A nanobody against a bacterial esterase, followed one mutant at a time

A binding site that mixes greasy and charged groups poses an awkward chemical problem. The greasy parts reward a binder that covers them with nonpolar side chains and keeps water out. The charged parts are comfortable in water, and give that up cheaply only if the binder offers hydrogen bonds or opposite charges in return. The site studied here has both characters side by side: a strand surface with a tyrosine, a threonine and a valine, and next to it a loop that reads glutamate, lysine, glutamate, arginine.

The target is an esterase from bacteria, and the sequence shown may be only one domain of it. The binder is a nanobody, a single antibody domain that touches its target mainly through three loops, CDR1, CDR2 and CDR3. All structures and all effects on binding described here are computed predictions; none has been measured. Residue numbers simply count along each chain.

Target sequence: MNLKNTLLEALGIEITENTAERCVAVMPVDRRTVQPFGYLHGGASAALAETAASVGAQHFIDQSSQACVGLEINANHLKSVKEGGTVTAVAEPVHTGRATIVYDIKIYDEKERLICVSRCTLAVITK

Starting nanobody sequence: QVQLQESGGGLVQAGDSLRLSCAASGRTFSIPTMGWFRQAPGKEREFVAGIGTIIGSTHYADFVKGRFTISRDNVKNTVYLQMNSLKPEDTAVYYCAASERNLEDLDNLEPWYWGQGTQVTVSS

On the target, Thr88, Val90, Tyr108 and Asp109 lie in strands, and Glu110, Lys111, Glu112 and Arg113 form the charged loop. In the starting model, the binder's CDR2 does most of the work. The backbones of Ile54, Ile55, Gly56 and Ser57 all hydrogen-bond to target Glu112, and that of Ile54 also reaches target Arg22. The Ile54 side chain lies against Tyr108, while Ile55 covers Thr88, Tyr108 and Glu112. The Ser57 side chain hydrogen-bonds to the backbone of Glu110. From CDR3, Glu104 forms a salt bridge with Arg113. This design is the first baseline.

The first mutant carries two replacements, Ile55 to Leu in CDR2 and Leu103 to Pro in CDR3. Together they are predicted to impair binding, so the baseline stays. Ile55 covers the greasy patch, whereas Leu103 only grazes Glu110 and Lys111. The mutant's model gives no reliable placement, so its contacts cannot say which replacement does the harm. Proline's stiff backbone may disturb CDR3, but that is an inference.

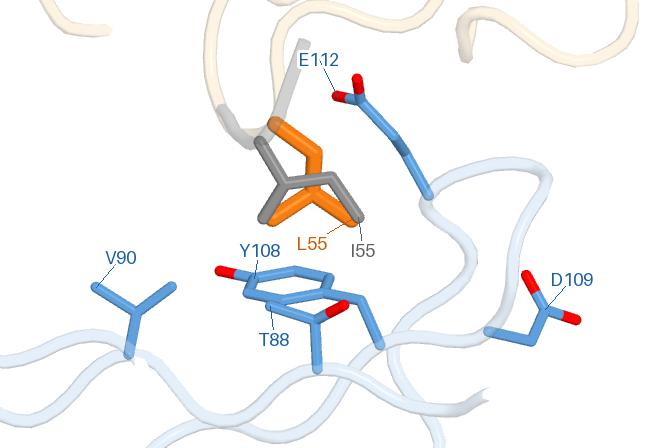
Ile55 to Leu beside target residues Thr88, Tyr108 and Glu112, with the old side chain in gray, the new one in orange and the target's residues in blue. Here and below, any dashes link polar atoms that lie close in one sampled model; a bond that most other predictions lack is treated as absent in the text.

The next mutant has one replacement, Asn102 to Thr in CDR3. The modelled interaction is about as strong as before, and the baseline is kept. Asn102 makes only light contact with Lys111, Glu112 and Arg113, and Thr102 keeps the first two. Elsewhere the model gains a Thr53 backbone hydrogen bond to Glu112, His59 packing on Lys111 and an Asp107 salt bridge with Lys111. Why these bring no predicted benefit is not clear from the contacts.

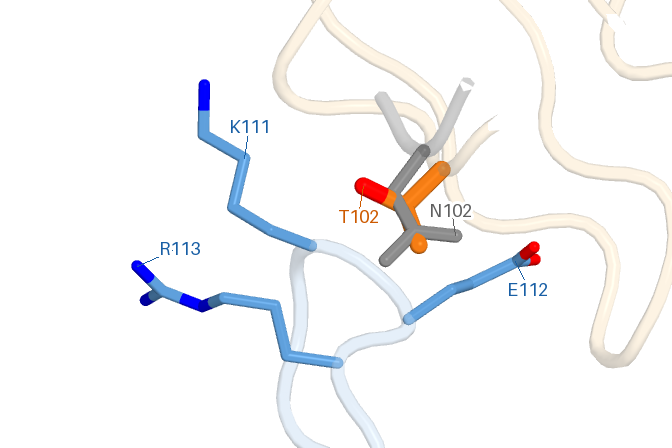
Asn102 to Thr, near target residues Lys111, Glu112 and Arg113.

Ser57 to Asp and Asn102 to Gln are then combined on the same baseline. This pair is expected to hurt, and it is dropped. Ser57 sits between two target glutamates, bonding to the backbone of Glu110 and resting on Glu112. A negative aspartate there probably meets repulsion. The mutant's pose is too uncertain to confirm this, or to clear Gln102 of blame.

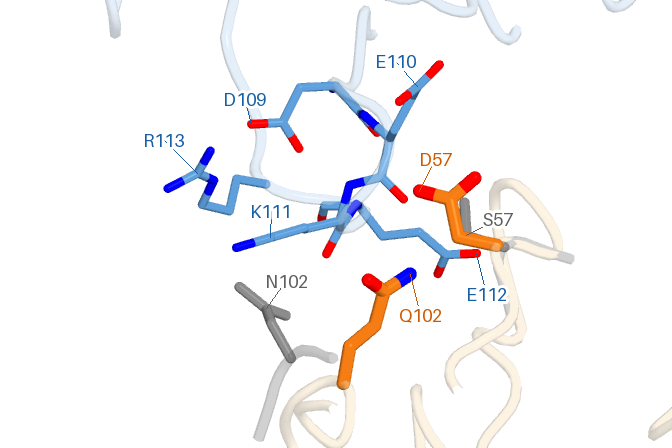
Ser57 to Asp and Asn102 to Gln, laid onto the earlier design's pose, near target residues Glu110, Lys111 and Glu112.

Another mutant pairs Ile54 to Pro in CDR2 with Glu104 to Gly in CDR3. The modelled interface deteriorates, and the baseline is unchanged. Ile54 uses its backbone to hydrogen-bond to Arg22 and Glu112, and proline has no backbone N–H to offer. Glycine, for its part, cannot replace Glu104's salt bridge with Arg113. Either loss could matter; with no trustworthy pose, the two cannot be separated.

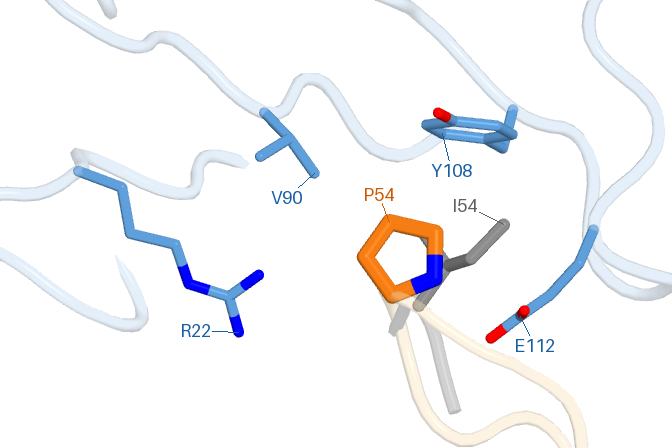
Ile54 to Pro, near target residues Arg22, Tyr108 and Glu112.

Pro111 to Leu, near the end of CDR3, is tried alone. It is predicted to improve binding, and Leu111 joins the baseline. Neither proline nor leucine steadily touches the target, so any benefit must be indirect. In the new model the backbone of Thr53 hydrogen-bonds to Glu112, and the backbones of Leu103 and Lys111 bond to each other. Perhaps losing the stiff proline lets CDR3 settle better, though the contacts do not prove it.

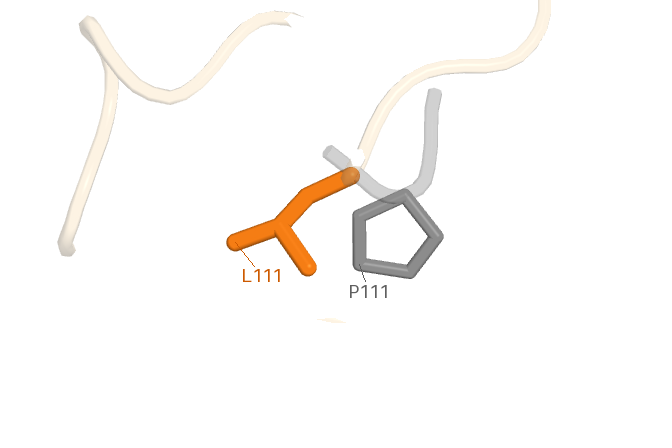
Pro111 to Leu, with the old binder laid onto the new pose and no target residue close enough to be drawn.

On this new baseline, Thr53 to Arg in CDR2 is combined with Arg101 to Asn in CDR3. Affinity is expected to stay about the same, and neither replacement is kept. Residue 53 holds Glu112 through its backbone, and that bond survives the change of side chain. Residue 101 has no steady contact either way. A level result is what one would expect if neither side chain does much here.

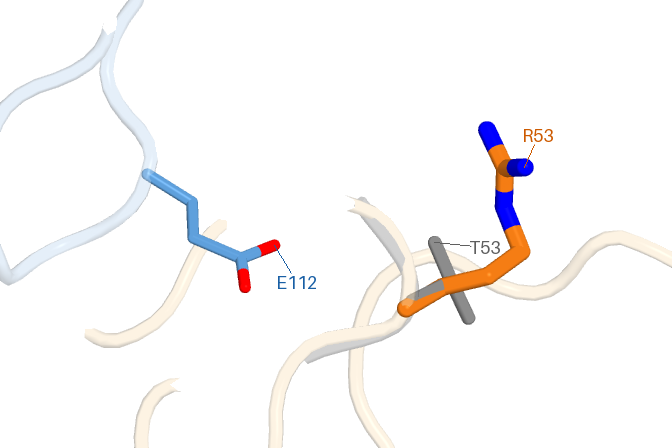
Thr53 to Arg, near target residue Glu112.

Two neighbors in CDR2 change next, Gly56 to Tyr and Ser57 to Tyr. The pair is predicted to impair binding severely, and the baseline stands. Gly56 has no side chain and meets Glu112 through its backbone; Ser57 is small and bonds to both Glu110 and Glu112. Two large aromatic rings probably do not fit where such small residues sat. The model finds no dependable pose, so the share of each tyrosine is unknown.

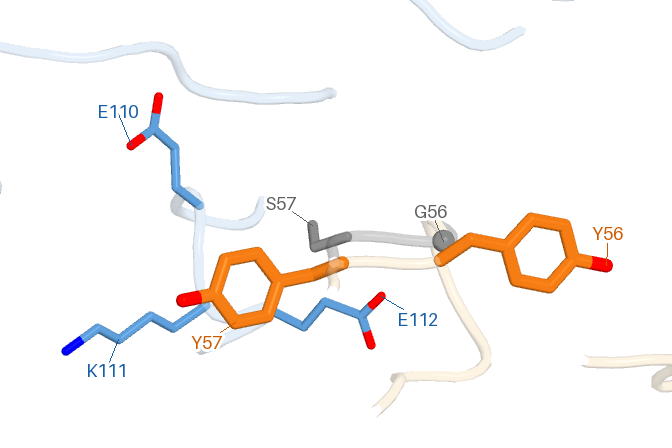
Gly56 to Tyr and Ser57 to Tyr, near target residues Glu110, Lys111 and Glu112.

The following mutant joins Pro32 to Lys in CDR1 with Ile55 to Leu in CDR2. The modelled interface improves, and both replacements enter the baseline. Leu55 keeps every contact of Ile55: Thr88, Tyr108, Glu112 and the backbone hydrogen bond. Lys32, like Pro32, only brushes Glu112, but its positive charge may suit that glutamate. The gain cannot be assigned to either one. Still, Leu55 now appears in a favorable pair, which casts more suspicion on Pro103 in the first mutant.

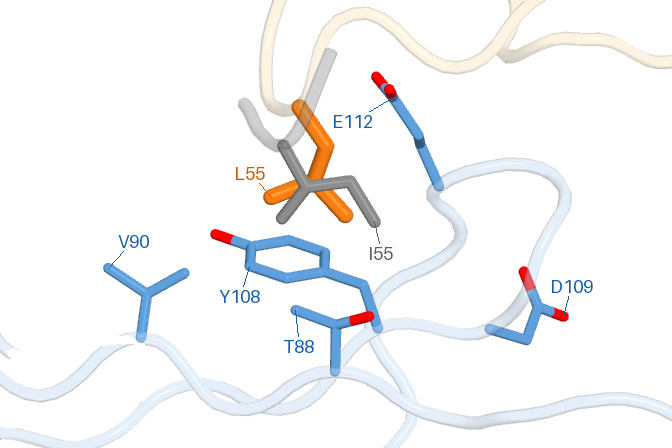
Ile55 to Leu, near target residues Thr88, Tyr108 and Glu112.

Leu55 to Ile, which reverses one of those changes, is paired with Gly56 to Arg. The two together are expected to reduce affinity, so Leu55 and Gly56 remain. Ile55 recovers the same contacts as leucine. Arg56 gains a salt bridge with target Glu17 but also lies close to Arg22, and this like-charge crowding may offset the gain. The pair leaves open how much each replacement costs.

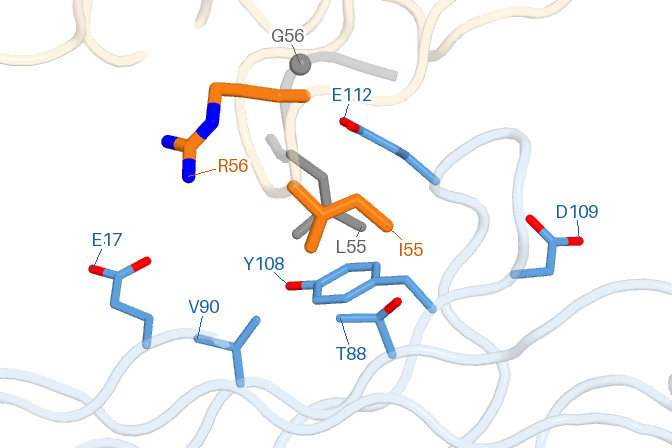
Leu55 to Ile and Gly56 to Arg, near target residues Glu17, Tyr108 and Glu112.

Next come Gly56 to Asn and Glu104 to Thr. The modelled interaction neither strengthens nor weakens noticeably, and the baseline is retained. Asn56 preserves the backbone hydrogen bond to Glu112. Thr104 gives up the salt bridge with Arg113 and packs on Lys111 instead. That salt bridge may therefore be worth little overall, unless Asn56 is quietly compensating.

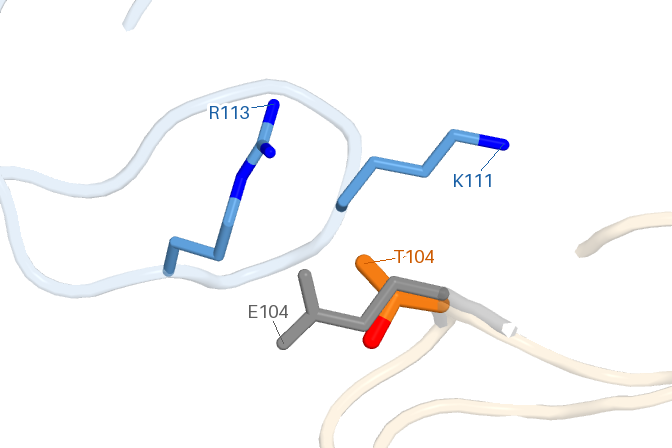
Glu104 to Thr, near target residues Lys111 and Arg113.

Ile54 to Leu and Asn102 to Tyr make up another pair. It is expected to hurt badly, and it is rejected. In the baseline, Ile54 packs on Tyr108 and Asn102 packs on Glu112 and Arg113. Tyrosine is much bulkier than asparagine and may crowd the charged loop. Without a reliable pose, however, the contacts leave the result unexplained, and Leu54 may share the blame.

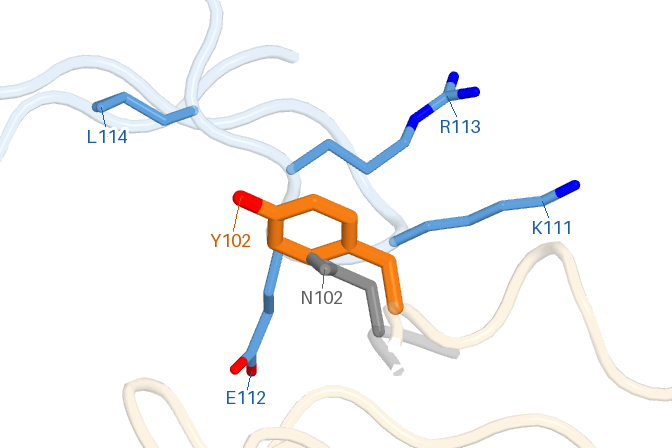
Asn102 to Tyr, near target residues Lys111, Glu112 and Arg113.

Gly52 to Ser in CDR2 is tested with Asn102 to Gln in CDR3. Affinity is expected to drop sharply, and the baseline holds. Both new side chains find hydrogen bonds, Ser52 to Glu112 and Gln102 to the backbone of Glu112. Yet the backbones of Thr53, Ile54 and Leu55 all lose theirs to Glu112, while Ile54 regains one to Arg22. The new bonds probably do not repay that loss. Which replacement shifts the loop is unresolved.

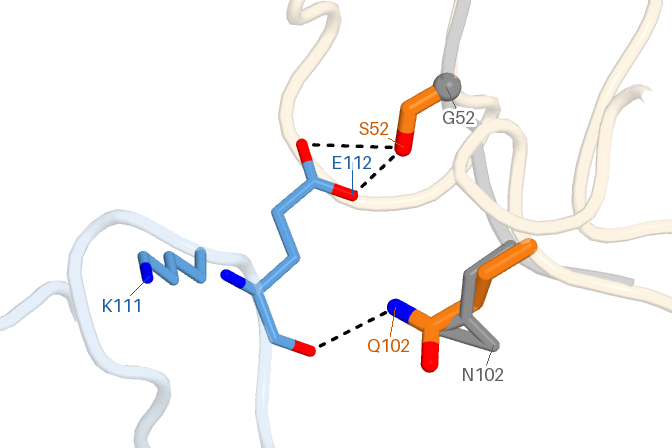
Gly52 to Ser and Asn102 to Gln, with the old binder laid onto the new pose, near target residues Lys111 and Glu112.

The next mutant replaces Leu55 to Gln and Gly56 to Ser. Binding is predicted to be much poorer, and neither is adopted. Leu55 covers Thr88 and Tyr108, and glutamine would put a polar amide against that greasy surface, a likely penalty. No confident placement emerges, and Ser56 may contribute as well.

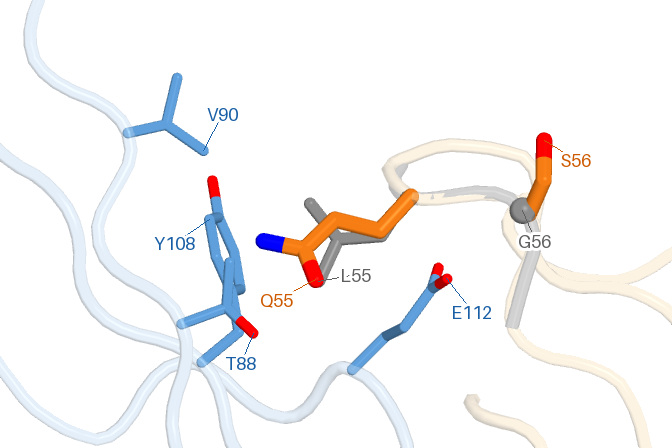
Leu55 to Gln and Gly56 to Ser, laid onto the earlier design's pose, near target residues Thr88, Tyr108 and Glu112.

Ser57 to Gly stands alone, so its effect is isolated. The modelled interaction gets weaker, and Ser57 stays. The backbone bond to Glu112 persists, but the side chain's hydrogen bond to Glu112 and its packing there vanish. Thr53's backbone bond to Glu112 is lost too, while Leu103 now packs on Glu112. The likeliest reason is that glycine has no side chain to offer.

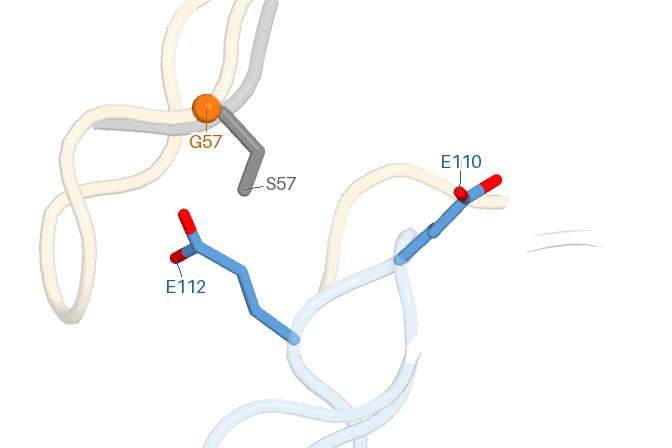
Ser57 to Gly, near target residues Glu110 and Glu112.

Phe29 to Asp in CDR1 accompanies Ser57 to Asn in CDR2. Together they are predicted to improve binding, and both are carried forward. Residue 29 has no steady target contact before or after. The Asn57 side chain hydrogen-bonds to the backbone of Glu110 and still packs on Glu112, and Ile54 now packs on Glu112 as well. An uncharged polar amide plausibly suits this spot, but the credit remains shared.

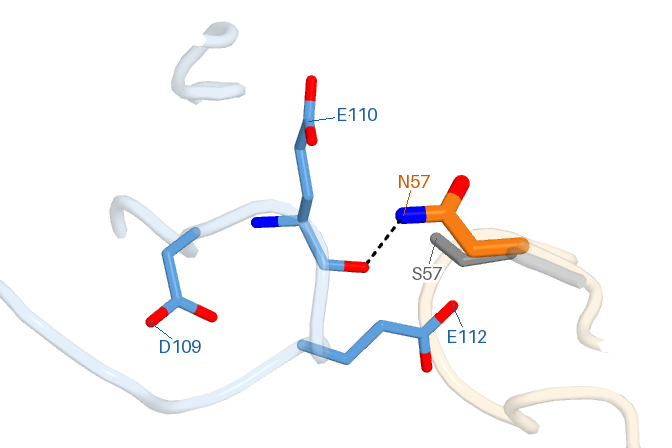
Ser57 to Asn, near target residues Glu110 and Glu112.

Leu103 to Arg is tried by itself on that baseline. It is expected to reduce affinity greatly, and Leu103 is kept. Leucine packs on Lys111 and Glu112 and shares a backbone hydrogen bond with Lys111. Arg103 packs only on Lys111, and the backbone bond is gone. Ile54 and Asn102 also lose their packing on Glu112. Placing a positive charge against a lysine is a probable cause.

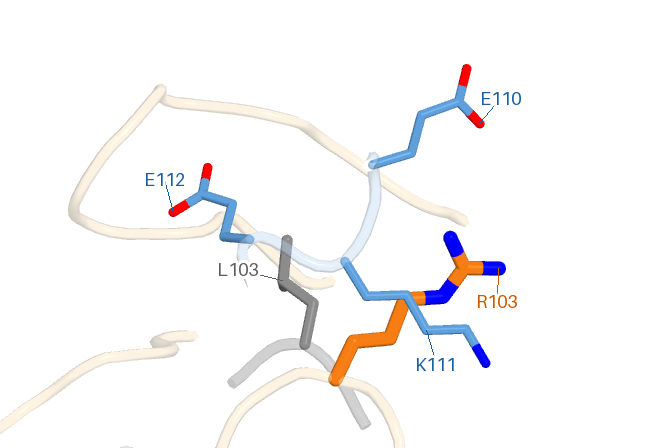
Leu103 to Arg, near target residues Lys111 and Glu112.

The best design is therefore the baseline carrying Phe29 to Asp, Pro32 to Lys, Ile55 to Leu, Ser57 to Asn and Pro111 to Leu. It is predicted to bind far better than the starting nanobody.

Final nanobody sequence: QVQLQESGGGLVQAGDSLRLSCAASGRTDSIKTMGWFRQAPGKEREFVAGIGTILGNTHYADFVKGRFTISRDNVKNTVYLQMNSLKPEDTAVYYCAASERNLEDLDNLELWYWGQGTQVTVSS

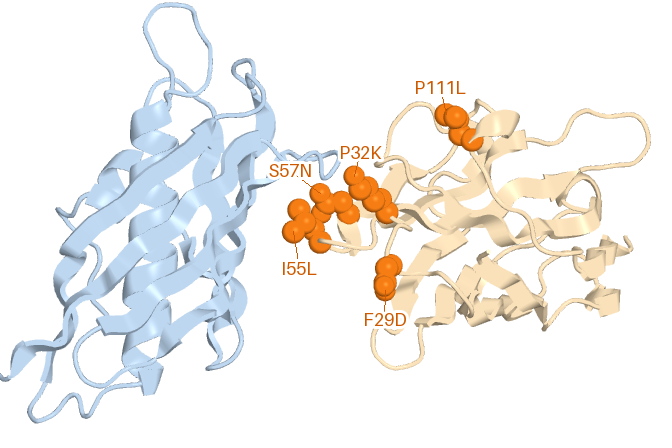
The whole final complex, with the target in pale blue, the binder in pale orange and the side chains that differ from the start as orange spheres.

The predictions favor a binder that grips Glu112 with the CDR2 backbone, from Thr53 to Asn57, and covers the greasy patch beside it. Position 55 wants a nonpolar side chain: leucine and isoleucine make the same contacts, and glutamine appears only in a much poorer pair. Ile54 is best left alone, since proline and leucine both appear in losing pairs. Position 57 wants a small, uncharged polar side chain; glycine alone is worse, while aspartate and tyrosine fail in company. Gly56 looks safest unchanged, although asparagine is tolerated in one pair. In CDR3, leucine at 103 is strongly preferred to arginine, and proline there is suspect. Asn102 accepts threonine, but glutamine and tyrosine appear only in losing pairs. Glu104 suits Arg113, yet its salt bridge may be dispensable. Above all, the predictions advise against trading the backbone bonds to Glu112 for new side-chain contacts, and against setting like charges side by side.